Side-chain substitutions in a minibinder against ORF98 PTP-2

The target is ORF98 PTP-2 from Betabaculovirus.

Target sequence: MYDATRINQDLFVGGFYGDVIAMRHFVRQNNVGCVVSLIDSDVAPIKRALYLPDGDHLHVHCEDDAKCGALADNLEMLFNYLWLKIHNEHKTVLIHCHAGVSRSATLAIYYIMRTNQIDYEQAFQYVYGKRAVHPSEHFVELLKGKCVYSYVDNKLVVRVE

Starting minibinder sequence: MSRRQRRRRRTVFRAIREAERKGRLSAENARFLRAKFDHLLSVSRLSARTRRGLAEHLRERYGVPPEIARMFEEDPH

Backbone model:
């Protein structure tokens, strides 16, 4: 069985444990049209098994470790890619890493922050209610840093950049 | 795989087998947990916070016994 959870109508968050057959079955059964792989291992076996068009499977080589800046460096590109696939191409996306609780959760939370203009804590609680996710501390700091707070008509409001 | 990693793998797999024998893990979940442990050994280290989250996820979604889930919280490297 493949370990993934539906977050909303557009997104799944999952892990990967070497079983490409289970992952393929999940992708087919759930009509997943696009996959984002946030892993530090070779994506070729996964791409071969899923057999999506080349533009519909994006790999960013990244680790969970704080020393790895790849997710932070690619965060805006990843958001734009998700927006294109979901909004313009009407595809459901699976975002996955290895454990399925940190790297993939971080991107999913960021997408929800940006598209709903809510802060990190609100987006985290929404995702956590679906799947017990635990982004690493440096990812939490990264996402909190995307929130800009200001007063509008004496009310505190957030804008996500 | 290092001698330390082999010893730890044996400890984890023994605990999984014992839980399965006692009916606390299904055969399906025992196979899943062994594959997961081996995969995590083959990739870069997860942070302590991430390992804690993985253990919680295993307990909540798959009903993994707490003593087995705690083994996934420890750094396998």
């Amino acid at each position: 069985m493949y370990d993934a959870t539906r977050i909303n109508q557009d997104l799944f968050v999952g892990g990967f444990y070497g079983d490409v057959i289970a992952m393929r079955h999940f992708v087919r059964q759930n009509n997943v049209g696009c996959v984002v792989s946030l892993i530090d291992s070779d994506v070729a076996p996964i791409k071969r098994a899923l057999y999506l068009p080349d533009g519909d499977h994006l790999h960013v080589h990244c680790e969970d470790d704080a020393k790895c800046g790849a997710l932070a460096d690619n965060l805006e590109m990843l958001f734009n890619y998700l927006w294109l696939k979901i909004h313009n191409e009407h595809k459901t996306v699976l975002i996955h890493c290895h454990a399925g609780v940190s790297r993939s959760a971080t991107l999913a939370i960021y997408y929800i922050m940006r598209t709903n203009q809510i802060d990190y804590e609100q987006a985290f609680q929404y995702v956590y209610g679906k799947r017990a996710v635990h982004p690493s501390e440096h990812f939490v700091e990264l996402l909190k840093g995307k929130c800009v707070y200001s007063y509008v008509d004496n009310k505190l409001v957030v804008r996500v950049e | 795989m290092s001698r330390r990693q082999r010893r730890r793998r044996r400890t984890v797999f023994r605990a999984i087998r014992e839980a399965e024998r006692k009916g606390r893990l299904s055969a399906e979940n025992a196979r899943f947990l062994r594959a997961k442990f081996d995969h995590l050994l083959s990739v870069s280290r997860l942070s302590a916070r991430t390992r804690r989250g993985l253990a919680e996820h295993l307990r909540e979604r798959y009903g993994v016994p707490p003593e087995i889930a705690r083994m996934f919280e420890e750094d396998p490297h």

All structures and binding outcomes here are computational predictions, and none comes from an assay.

The first design carries R61E in the binder's third helix, and predicted binding is weaker than for the starting sequence, our initial reference. R61 hydrogen bonds to the target's T5 and the backbone of A4. Glutamate might seem a better neighbor for the target's nearby, positively charged R131, but it cannot donate hydrogen bonds as arginine does. The variant has no reliable pose, so that explanation is tentative.

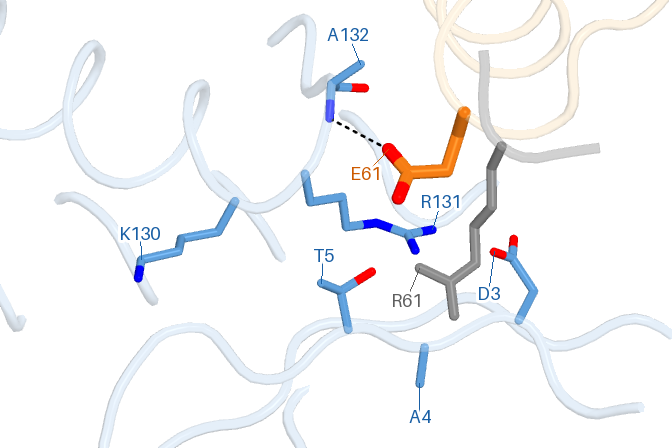
R61E near the target's A4, T5 and R131, with the old side chain in gray, the new one in orange and target residues in blue. Here and below, any dashes link polar atoms that lie close in one sampled model; the description keeps to bonds found in a majority of the models.

With E56G+E60R, also in the third helix, the modelled interaction gets stronger. Glycine gives up E56's hydrogen bonds to the target's Y128 and H134 and only grazes A132. At position 60, where glutamate scarcely reached the target, arginine hydrogen bonds to the backbone of Y128 and G129 and rests against A132. The binder's A35 also gains contact with the target's Y17. This design alone cannot divide the credit between the substitutions, and both enter the new reference.

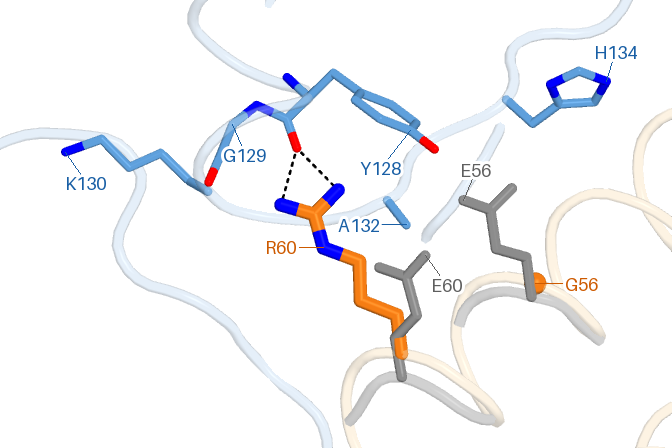
E56G+E60R beside the target's Y128, G129, A132 and H134.

V43I, in the loop between the binder's second and third helices, comes out behind in the prediction. Both side chains lie against the target's H98, but with isoleucine the binder's L54 loses contact with the target's A99. The extra carbon may nudge the binder out of its close fit. Valine stays.

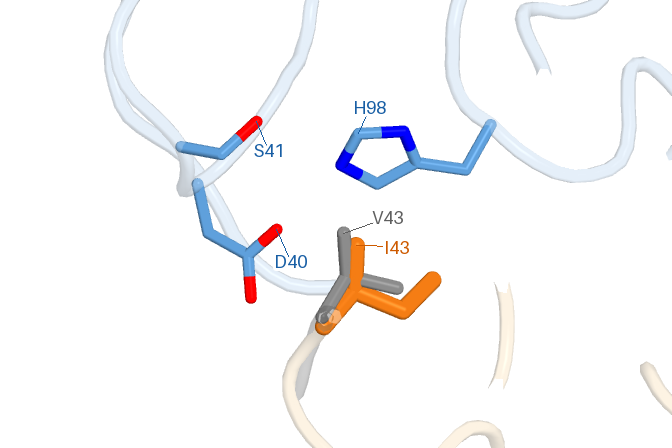
V43I beside the target's D40, S41 and H98.

The next design, H57R in the third helix, has much weaker predicted binding. H57 hydrogen bonds to the target's D3 and R131 and sits against both, as well as V101. A histidine ring can donate and accept hydrogen bonds, which suits a place between an acidic and a basic residue. Arginine is longer and would bring positive charge toward R131. No dependable pose emerges to confirm this, and histidine is kept.

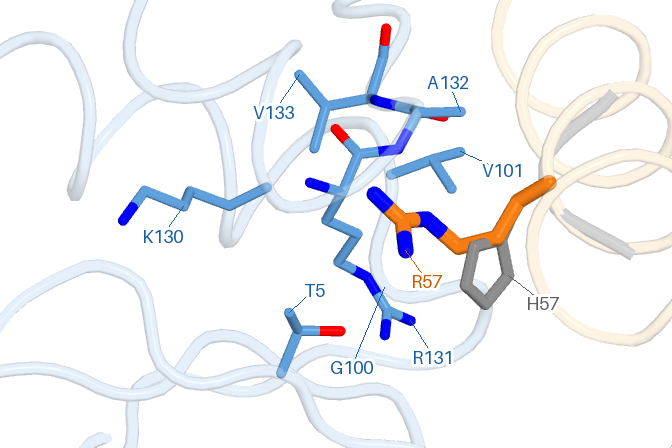
H57R laid onto the reference pose, near the target's V101, R131 and A132.

For E28D+T50I, the modelled interaction gets much weaker, with no trustworthy pose. E28, in the second helix, touches the target's M1, which a shorter aspartate might not reach. T50, in the third, hydrogen bonds to the target's D64, S102 and S136, and isoleucine has no hydroxyl to offer them. That looks like the more serious loss, but the substitutions are not tested separately. Neither is retained.

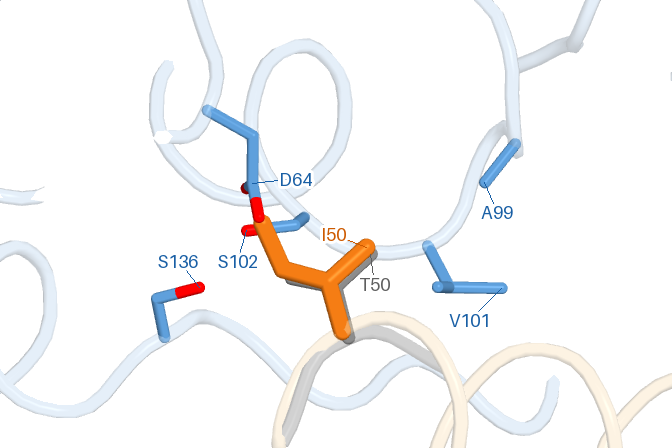
T50I laid onto the reference pose, near the target's D64, S102 and S136.

Y62K, in the third helix, comes out behind the reference in the prediction. Tyrosine lies against the target's M1 and D3 and hydrogen bonds to D3. Lysine could in principle pair with that aspartate, yet it makes no lasting contact, and the binder adopts a different pose. Opposite charge seems a poor replacement for a well-placed ring and hydroxyl, so tyrosine remains.

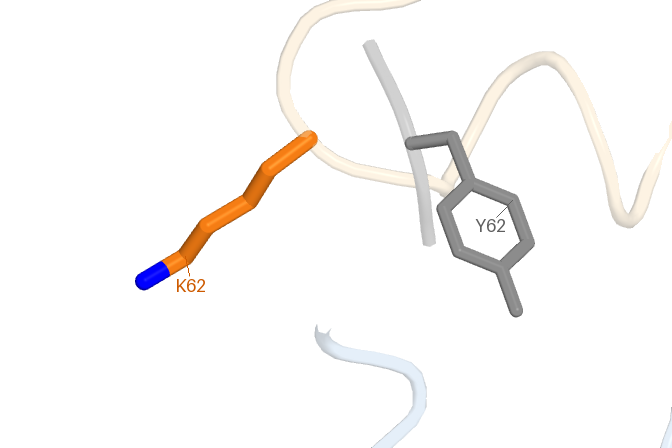
Y62K, with the old binder laid onto the new pose and no target residue close enough to be drawn.

With R49L, early in the third helix, predicted binding is stronger. Arginine touches the target's H134 and S136 and hydrogen bonds to the backbone of P135, whereas leucine holds no consistent contact in this model. The contacts therefore do not explain the gain. Leucine may spare the cost of confining a flexible, charged side chain, but that is conjecture. R49L joins the reference.

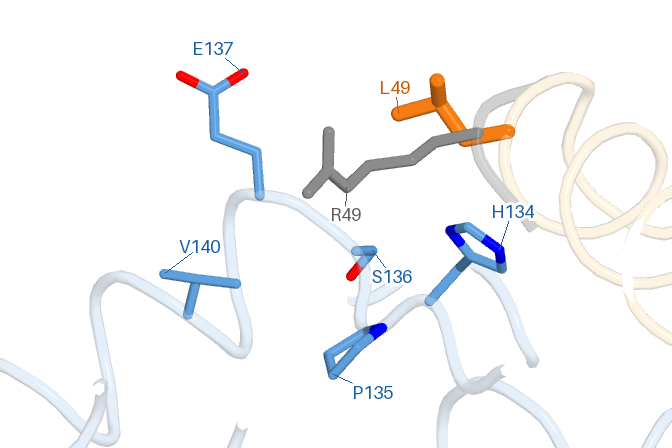
R49L beside the target's H134, P135, S136 and E137.

R60E restores the starting residue at that position, and the modelled interaction gets much weaker. The hydrogen bond to the backbone of the target's Y128 disappears, and contact with A132 becomes marginal. Arginine can donate to a backbone carbonyl, while glutamate cannot. Because glycine is still at position 56, this comparison isolates position 60 and suggests that arginine drove the earlier paired gain. R60 stays.

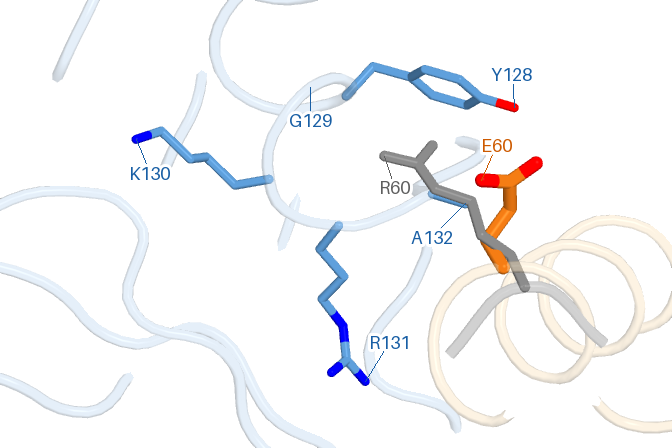
R60E beside the target's Y128, G129 and A132.

G56E, the other reversal of that pair, comes out ahead in the prediction. Glycine has no stable contact, while glutamate hydrogen bonds to the target's Y128 and lies against Y128 and A132. It also generally supports a helix better than glycine. The paired design thus appears to have carried a costly substitution along with a helpful one. The reference now has L49, E56 and R60.

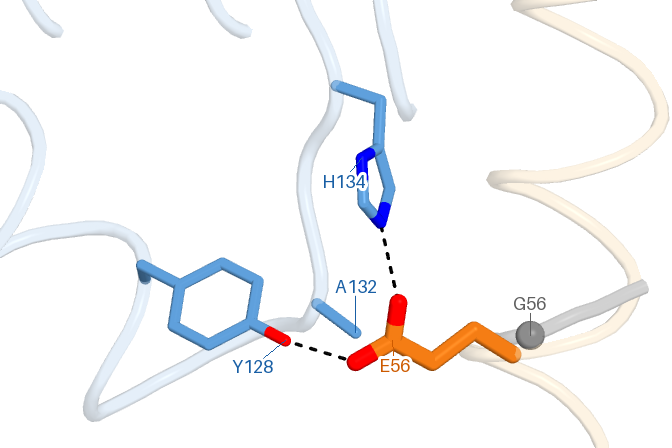
G56E beside the target's Y128, A132 and H134.

For R60A, predicted binding is weaker. Alanine loses the hydrogen bond to the target's Y128 backbone and only brushes A132. The binder's E56 also stops resting against Y128, and its R61 comes close to the like charge of the target's R131. Since a neutral residue also falls short, arginine seems to contribute something of its own beyond removing glutamate's charge. It is kept.

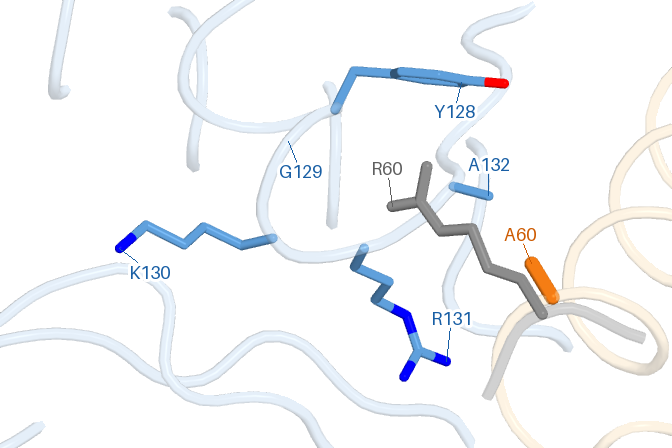
R60A beside the target's Y128, R131 and A132.

A35I, in the second helix, comes out far behind in the prediction. Both residues touch the target's Y17, but contacts shift elsewhere. The binder's H39 gains contact with the target's H98, and its S44 with D40 and E63, while its K36 loses a hydrogen bond to the F16 backbone and its L46 leaves D64. The branched side chain may be too bulky against Y17, reseating the helix and the following loop. Alanine remains.

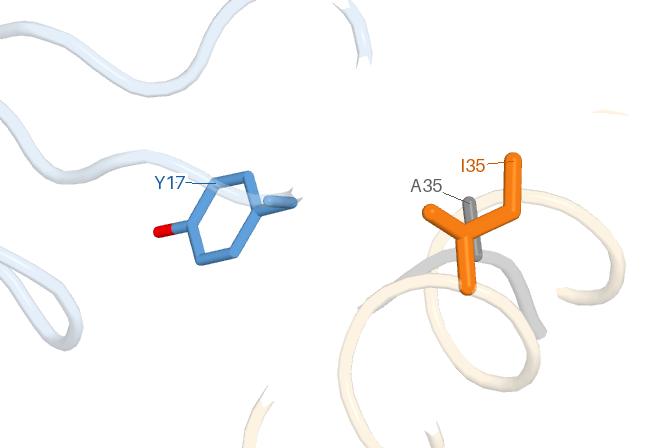
A35I beside the target's Y17.

With E56S, the modelled interaction gets much weaker. Serine touches the target's H134 but loses glutamate's hydrogen bond to Y128 and its contacts with Y128 and A132. A new hydrogen bond from the binder's R60 to the target's G129 backbone does not make up for this. Serine, like glycine, is probably too short to reach the tyrosine, and E56 stays.

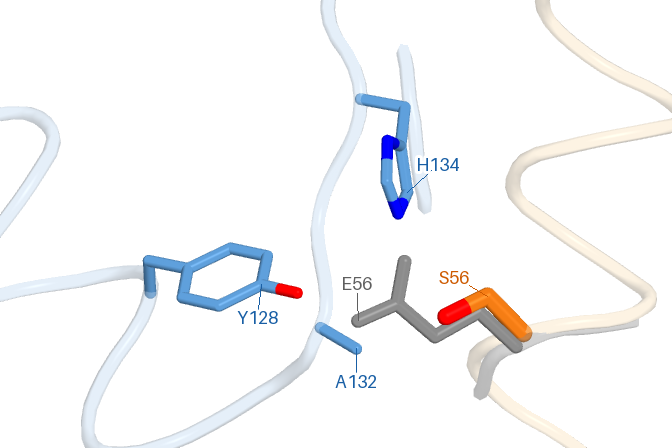
E56S beside the target's Y128, A132 and H134.

F32L, in the second helix, leaves predicted binding about the same. Leucine keeps phenylalanine's contacts with the target's M1 and Y17 but not D3. The binder's K36 forms a salt bridge with D3 and gives up its hydrogen bonds to the target's backbone at F16 and H98. These changes may offset each other, and an aromatic ring seems optional here. The reference keeps F32.

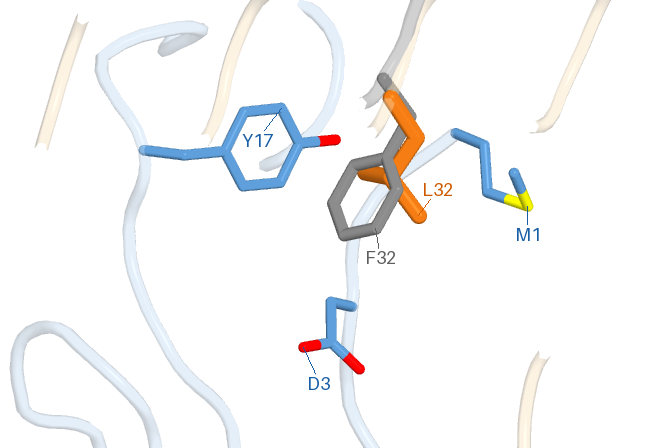
F32L beside the target's M1, D3 and Y17.

For Y62L, predicted binding is much weaker. Leucine still touches the target's M1 but loses both the contact and the hydrogen bond with D3. The binder's H57 also stops lying against D3, and its R60 leaves the target's A132. Neither leucine nor lysine reproduces tyrosine's hold on D3, which suggests that the ring's shape and hydroxyl work together. Y62 is retained.

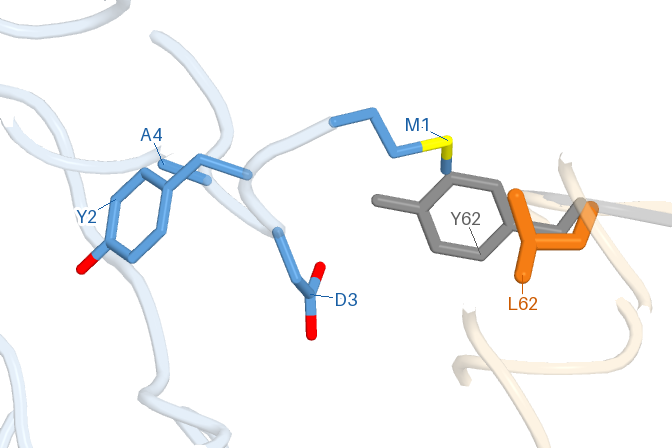
Y62L beside the target's M1, Y2 and D3.

L46Y, in the binder's loop, comes out far behind in the prediction. Leucine rests against the target's D64, whereas tyrosine lies against H98 and A99 and hydrogen bonds to the A99 backbone. The binder's H39 gains contact with H98, but its S47 loses its hydrogen bonds to D64, and its K36 the one to the target's F16. The larger ring apparently finds new partners at the expense of the loop's hold on D64. Leucine stays.

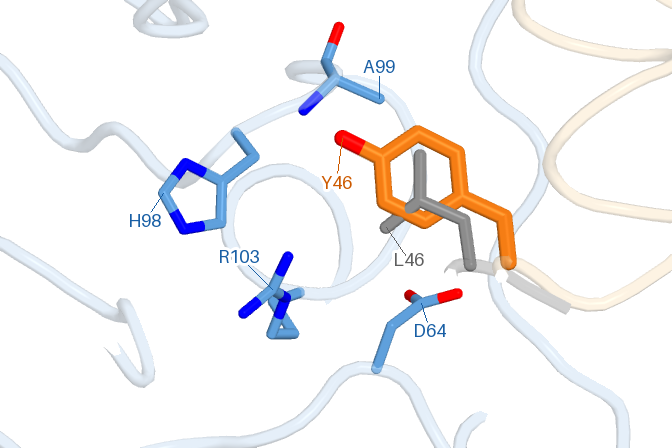
L46Y beside the target's D64, H98 and A99.

With H39W, in the second helix, the modelled interaction gets much weaker. Tryptophan preserves histidine's hydrogen bonds to the target's H98 and F16 backbone and its contacts with F16 and Y17, and it also presses against G18 and H98. The binder's K36 trades its F16 hydrogen bond for a salt bridge with the target's D3, but a similar trade accompanied F32L without a net cost. The contacts do not explain the drop, though crowding is possible. H39 is kept.

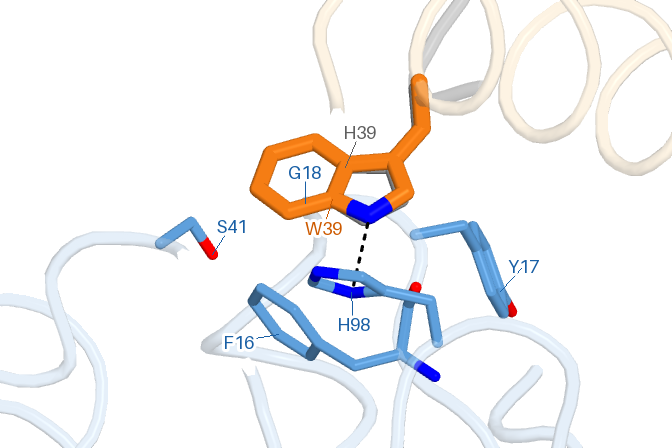
H39W beside the target's F16, Y17, G18 and H98.

For S47L, in the loop, predicted binding is much weaker. Serine hydrogen bonds to the target's D64 through both its backbone and its side chain. Leucine removes the hydroxyl and would put a bulky nonpolar group next to a carboxylate. That is a likely cause, although the variant yields no reliable pose to inspect. Serine remains.

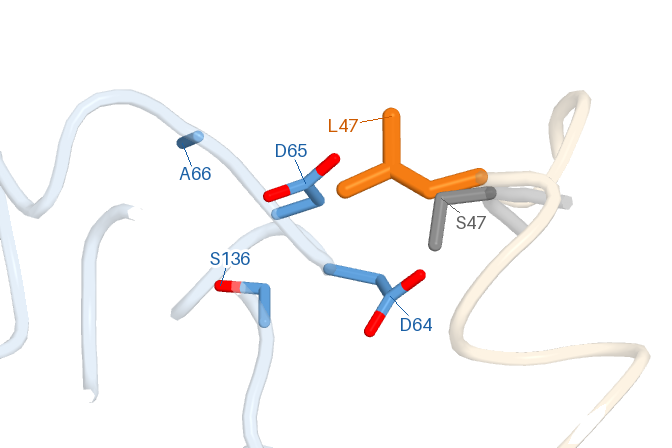
S47L laid onto the reference pose, near the target's D64, D65 and S136.

The best design overall is the reference established by G56E, which differs from the start only by R49L+E60R. It comes out far ahead of the start in the prediction and has a confidently modelled interface, in which L49 does touch the target's S136.

Final minibinder sequence: MSRRQRRRRRTVFRAIREAERKGRLSAENARFLRAKFDHLLSVSRLSALTRRGLAEHLRRRYGVPPEIARMFEEDPH

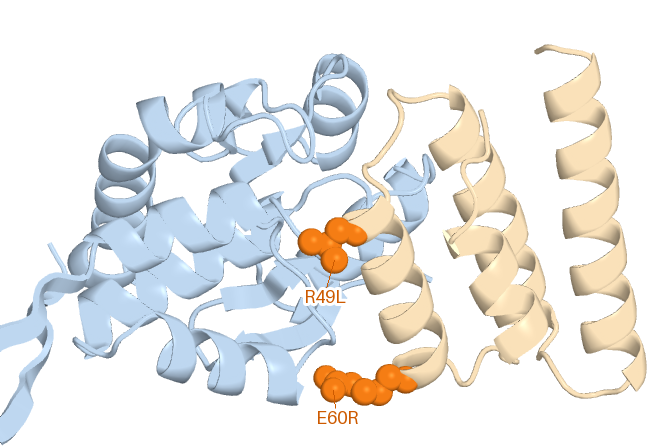
The whole final complex, with the target in pale blue, the binder in pale orange and side chains that differ from the start as orange spheres.

Against this target, the predictions favor long polar side chains facing its Y128 and A132: glutamate at binder position 56 to reach the tyrosine, and arginine at 60 to bond with the backbone. Around the target's D3 and R131, they favor histidine at 57 and tyrosine at 62. Arginine is preferred to glutamate at 61, although it makes no steady contact in the final model. At the target's D64, they favor the small hydroxyl side chain of the binder's S47, supported by L46 and probably T50.

Along the target's F16, Y17 and H98, the predictions favor the modest size of the binder's A35, H39 and V43. Position 32 accepts phenylalanine or leucine, and position 49 does better with leucine than arginine. The changes to avoid are adding bulk at 35, 39, 43 or 46, shortening 56 or 60, and giving up the hydrogen bonds to the target's D3 and D64, even when the replacement offers an attractive charge or extra contacts.